Q: The target is a bacterial phage tail protein: MPKNYLTKEQILAADDSAFEDVSVPEWGGTVRVRRLSAAEKDAFEASLTIIHQQGGTVVQKPNMVNVRAKLAVRCIVDENGERIFEENEIADLGRKSGAALDRVVAAAKRLNRMSEADLQEMVQGLKNDQPAASPTA

The starting design is a 77-residue minibinder: SERFKGMSREEVVKELIKEYEKKQGKKISPKVKKYFKKIEKLSDEKFWDFVENFLETLEQGEFPEDELEILLKYYLN

Modelled complex:
Amino acid sequence: MPKNYLTKEQILAADDSAFEDVSVPEWGGTVRVRRLSAAEKDAFEASLTIIHQQGGTVVQKPNMVNVRAKLAVRCIVDENGERIFEENEIADLGRKSGAALDRVVAAAKRLNRMSEADLQEMVQGLKNDQPAASPTA
Amino acid sequence: SERFKGMSREEVVKELIKEYEKKQGKKISPKVKKYFKKIEKLSDEKFWDFVENFLETLEQGEFPEDELEILLKYYLN
Repeated sequence: MPKNYLTKEQILAADDSAFEDVSVPEWGGTVRVRRLSAAEKDAFEASLTIIHQQGGTVVQKPNMVNVRAKLAVRCIVDENGERIFEENEIADLGRKSGAALDRVVAAAKRLNRMSEADLQEMVQGLKNDQPAASPTA
Repeated sequence: SERFKGMSREEVVKELIKEYEKKQGKKISPKVKKYFKKIEKLSDEKFWDFVENFLETLEQGEFPEDELEILLKYYLN
């Protein structure tokens, strides 16, 4: 049959994960970096936002604190592919060597096809995703 | 804002750059310095929104220059 469209079951069963093992001499070993799921990528993108009230309007602004660590926390896994950091440990990881963290983040960006331009567009997209003013306003 | 009372925007920006370089332990690139010069020309609302976001970011964690560039471009676009 020339058509080969996937079924729901085939899509959900497919293993679309990927890993890269990264040597991090500053930490004395190797770190396994995993490709993000769509949900994890969405959570990373959401973490780049500050949300606050300004004159009754909800405003989204960039949150550029610990961006490397925000990505790394979601990508670093053990040998079984399980995350070893939790999101409340972003600051802890952010205090590590920038050069070391950059090695991990470079792998994460390759696995997720995430260029500097993509990051810029995620942040610029906050302007386009601003919530509309309250309908009652 | 009270911290910057009586300062020109040029003086404010110089102070932001000094604080950033002190915390990072290195000088910013000429490219990023040019973006800061452009920041001086924003509307009052955007300028002070940037200053607030910048200082809060700098106080709370790691803020390397390539992320600073993203923030600057956000406010300039």

How does it sit on the target?

A: The structures and outcomes discussed here are computed, so they are plausible but have not been checked by experiment. The binder uses helices 3 and 4 and the loop between them. Helix 3 lies along the target's K61, P62, M64 and V65, while the loop meets N66 and R68. Helix 4 bridges from the target's P62 and M64 to a helix bearing Q120, V123, Q124 and K127.

Q: What does the binder change Y74L, in helix 4, do?

A: It is predicted to be strongly deleterious. The tyrosine rests against the target's P62, V123, Q124 and K127, whereas with leucine the binder has no reliable placement. A smaller side chain probably cannot span these two parts of the target.

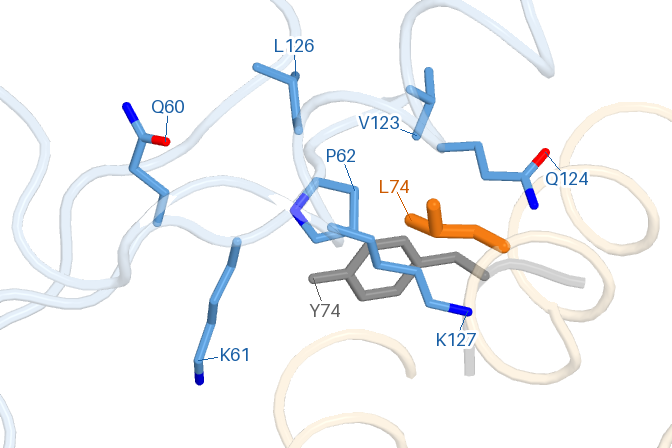
Y74L is shown with the old side chain in gray, the new in orange, and target residues including P62, V123, Q124 and K127 in blue. Only one of the repeated predictions is pictured each time, with dashes for its possible hydrogen bonds; the discussion ignores those that don't recur across predictions.

Q: And Y74M?

A: This candidate also comes out far behind, with no dependable binding arrangement. Methionine is long and hydrophobic, which suggests that the site needs something more, perhaps tyrosine's broad, flat ring.

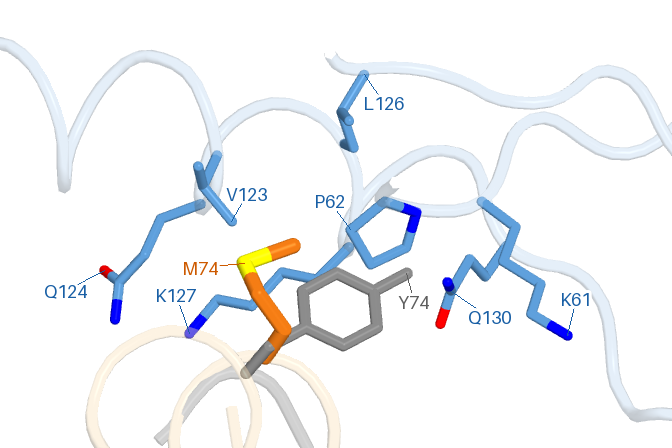
Y74M is shown with the target's P62, V123, Q124 and K127.

Q: What about L71R, in the same helix?

A: The prediction puts it far behind. Leucine sits against the target's nonpolar P62 and M64, and arginine leaves the binder's position uncertain. Burying a charge there is likely to be costly.

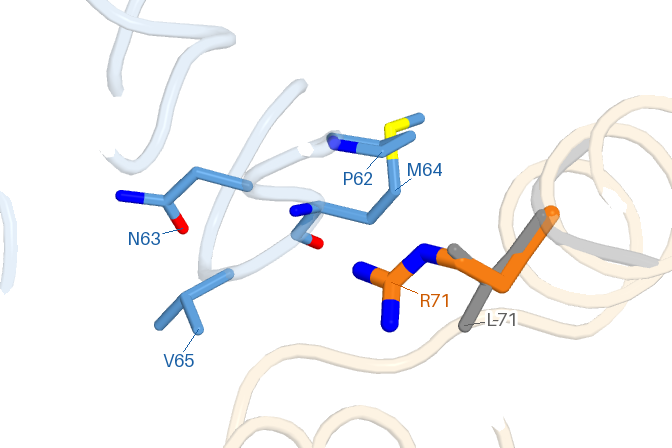
L71R is overlaid on the earlier design's pose, beside target residues P62 to V65.

Q: How does Q60E, in the binder's helix 3, fare?

A: It is predicted to be beneficial and becomes the baseline. Glutamate touches the target's V65 just as glutamine does, and the binder's nearby E62 gains packing against the target's N66. A closer-fitting loop may help, though the contact at position 60 itself explains little.

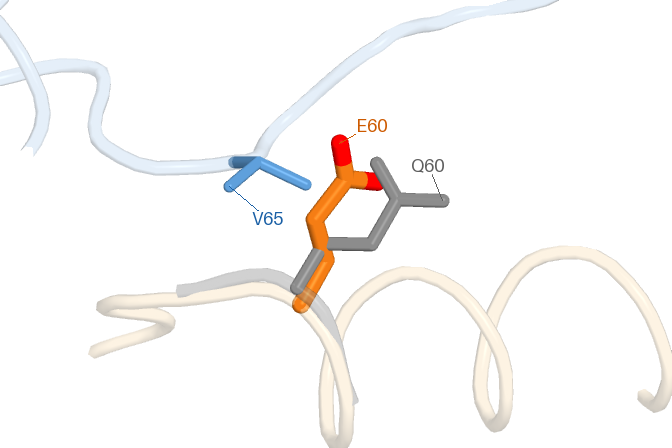
Q60E is shown next to the target's V65.

Q: What happens with E62R, in the loop?

A: It comes out behind the baseline. There, E62 forms a salt bridge with the target's R68 and backbone hydrogen bonds with N66. Arginine gives these up and puts a positive charge near R68, while reaching the target's G98 and D102. The binder's D66 and E67 pair with R68 instead, but its D49 loses a salt bridge to the target's K61. The new pairings apparently do not repay the losses.

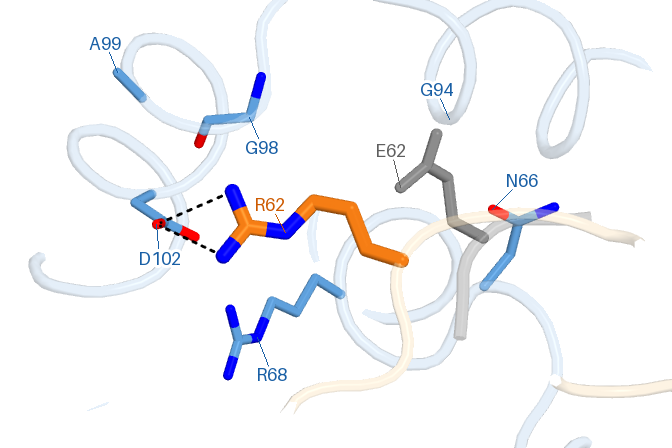
E62R is shown with the target's N66, R68, G98 and D102.

Q: And N53A, in helix 3?

A: This is predicted to be highly deleterious. Asparagine hydrogen-bonds to the backbone of the target's P62, while alanine makes no lasting contact. The binder's E62 also loses its hold on the target's N66, so the asparagine may help align the neighboring loop.

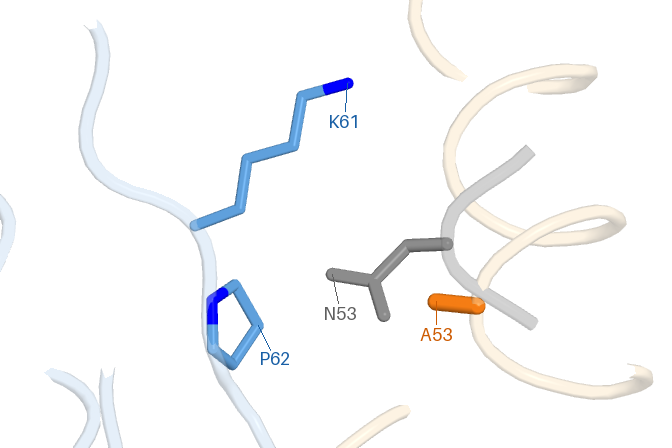
N53A is shown beside the target's K61 and P62.

Q: What does Y74L do now that the baseline carries Q60E?

A: Again it falls far behind in the prediction. Tyrosine's contacts with the target's P62, V123, Q124 and K127 give way to an uncertain placement, so Q60E does not seem to make the ring dispensable.

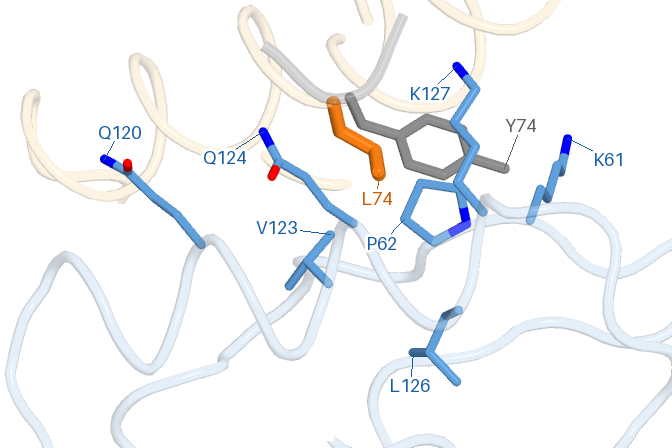
Y74L on the Q60E baseline is shown with the target's P62, V123, Q124 and K127.

Q: How about T57Y, in helix 3?

A: It comes out far behind. Threonine fits against the target's M64 and V65, and with tyrosine no convincing complex emerges. There may be too little room for a ring.

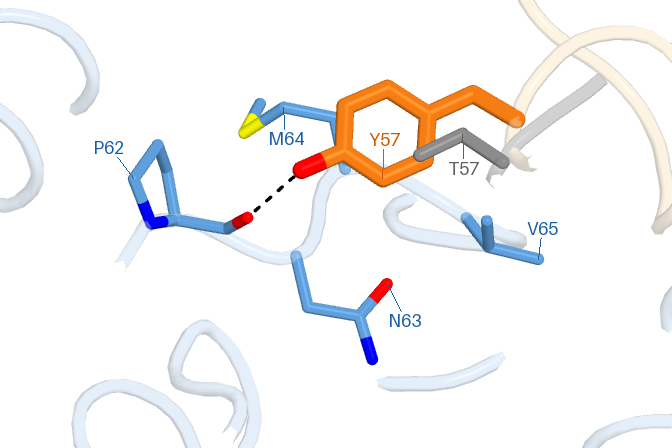
T57Y is shown with target residues P62 to V65.

Q: What does F63Y do in the loop?

A: The added hydroxyl is predicted to be deleterious. Phenylalanine leans on the target's M64, which tyrosine only grazes, and the binder's E62 loses its bonds to the target's N66. The larger, more polar ring may shift the loop.

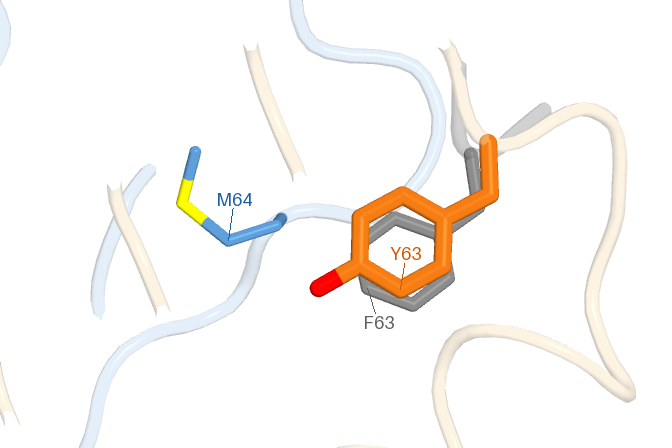
F63Y is shown beside the target's M64.

Q: And E62D, next to it?

A: This candidate comes out far ahead, making Q60E+E62D the baseline. Aspartate keeps the backbone hydrogen bonds to the target's N66 and the salt bridge with R68, dropping only the contact with G94. The shorter acid may hold the same interactions with less flexibility, though the contacts alone do not explain so large a gain.

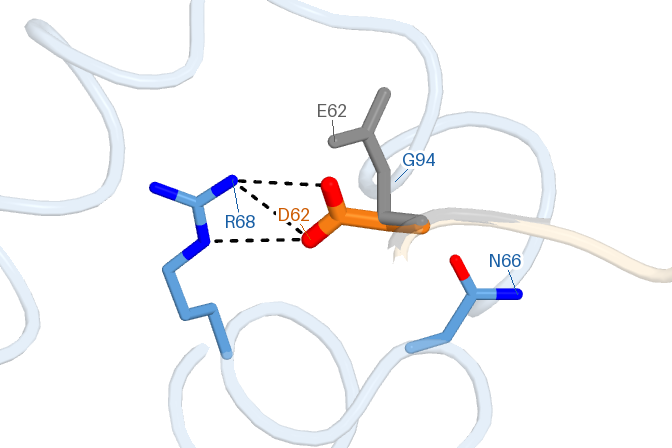
E62D is shown with the target's N66, R68 and G94.

Q: What about I70M, in helix 4?

A: A strongly deleterious effect is predicted. Isoleucine touches the target's M64, Q120 and V123; methionine keeps Q120 but trades the other two for L119. The binder's D62 also lets go of the target's N66. Isoleucine's branched shape seems better suited to bridging the target's loop and helix.

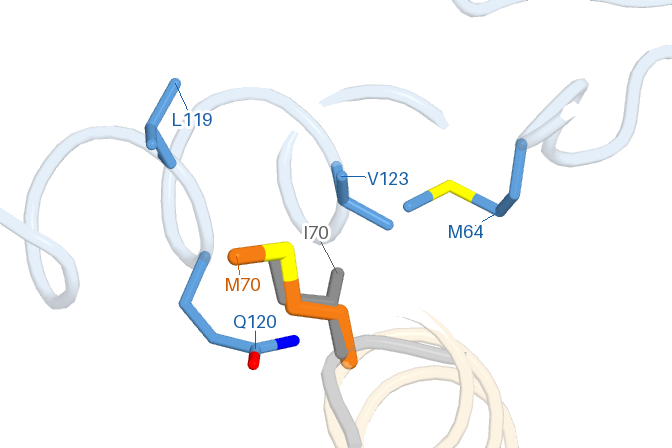
I70M is shown among the target's M64, L119, Q120 and V123.

Q: How does E56I, in helix 3, compare?

A: It lands far behind in the prediction. In the baseline, E56 forms a salt bridge with the target's K61, whereas isoleucine finds no stable partner. The binder's loop also loses contacts with the target's N66 and M64, suggesting that the charge pair steadies more than its own site.

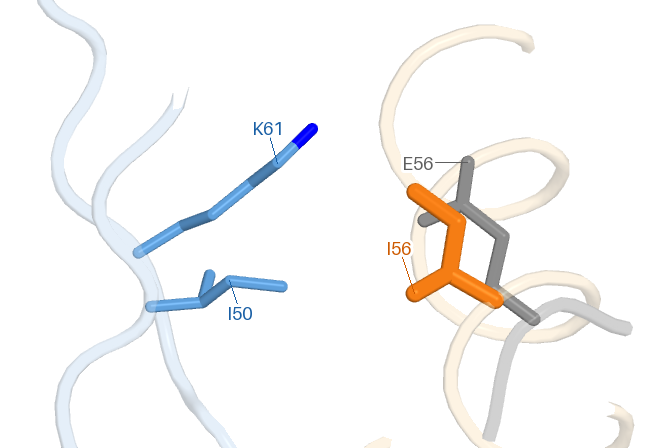
E56I is shown with the target's I50 and K61.

Q: And Y75W, in helix 4?

A: It is predicted to be neutral, so the baseline stays. Tyrosine only brushes the target's K61, and tryptophan brushes K61 and P62. Although the binder's N53 gains a contact with K61, position 75 seems too peripheral for the larger ring to matter.

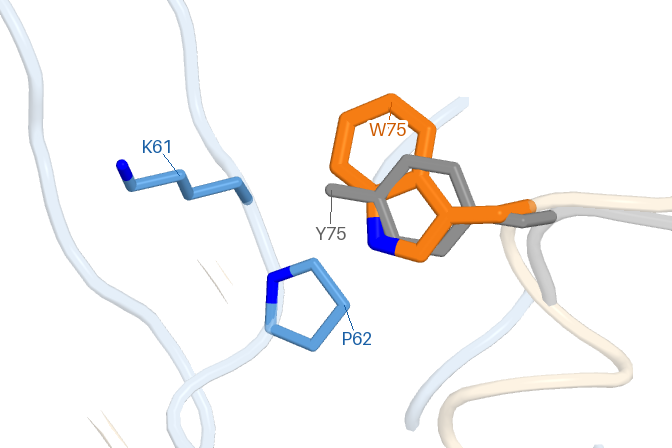
Y75W is shown near the target's K61 and P62.

Q: What does N53Y do?

A: It comes out behind. Tyrosine retains a hydrogen bond to the backbone of the target's P62 and adds contacts with I50, H52 and K61. However, the binder's T57 and L71 both lose the target's M64, and Y74 loses the target's Q124. The ring may win its contacts by displacing more useful ones.

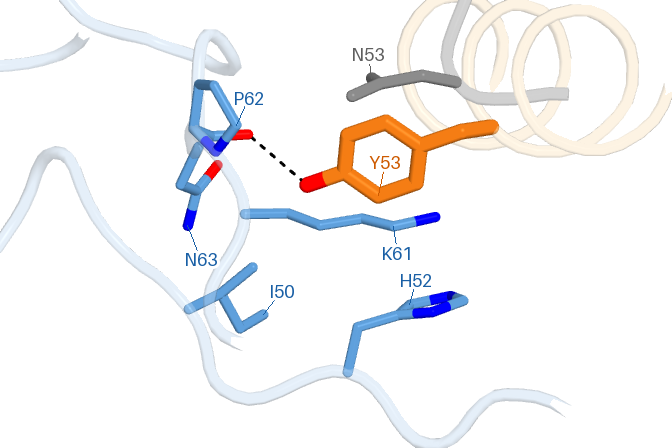
N53Y is shown with the target's I50, H52, K61 and P62.

Q: What about E67S, in helix 4?

A: The change is predicted to be beneficial and joins the baseline. Glutamate lies against the target's M64 and V67, while serine touches only M64. The binder's F63 also loses its contact with M64. Removing a charge from a nonpolar surface plausibly outweighs the lost packing.

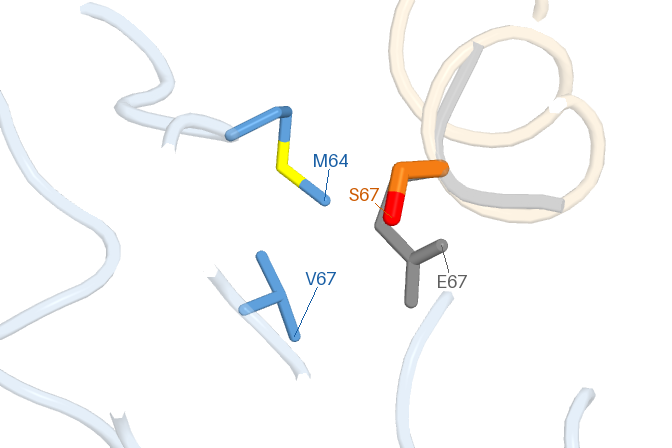
E67S is shown beside the target's M64 and V67.

Q: And D62I, in the loop?

A: The prediction places it far behind. The backbone hydrogen bonds to the target's N66 survive, but packing on N66 and the salt bridge with R68 disappear. The binder's F63 regains the target's M64, evidently without compensating. Together with E62R, this points to a need for negative charge here.

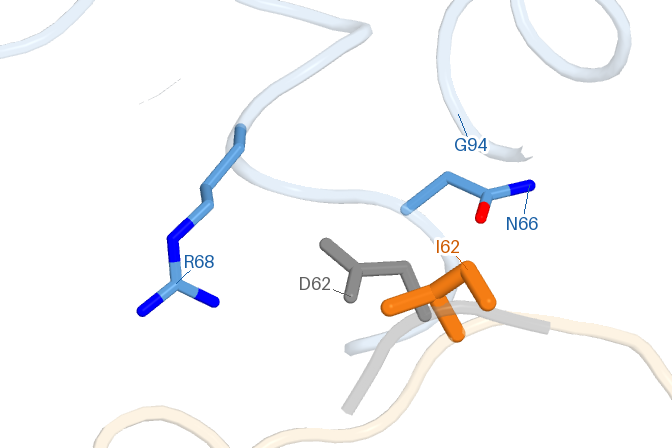
D62I is shown with the target's N66, R68 and G94.

Q: Which design is best overall?

A: Q60E+E62D+E67S comes out far ahead of the start, with a confidently predicted interface. Its sequence is: SERFKGMSREEVVKELIKEYEKKQGKKISPKVKKYFKKIEKLSDEKFWDFVENFLETLEEGDFPEDSLEILLKYYLN

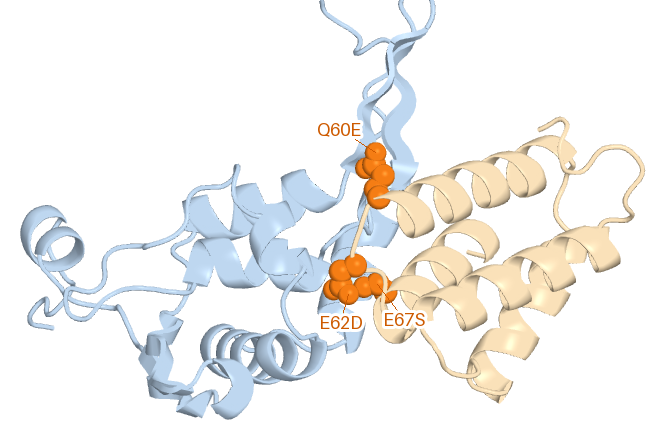
The final complex is shown with the target in pale blue, the binder in pale orange, and the side chains of Q60E+E62D+E67S as orange spheres.

Q: What does this target want from a binder?

A: The predictions favor closely fitted packing across the target's P62, M64 and V123, supplied by a branched I70, a nonpolar L71 and an aromatic Y74 on the binder. Around that core, they favor binder N53 for its hydrogen bond, a compact T57, glutamate at 60 and a small, uncharged serine at 67. They also favor acids facing the target's positive charges: binder E56 for K61, and especially the short D62 for R68, with its backbone bonded to the target's N66.

They disfavor bulky rings at binder positions 53 and 57, an added hydroxyl at 63, a positive charge at 71, and loss of the acids at 56 or 62. Even hydrophobic replacements at 70 and 74 fare poorly, so shape appears to matter as much as chemistry.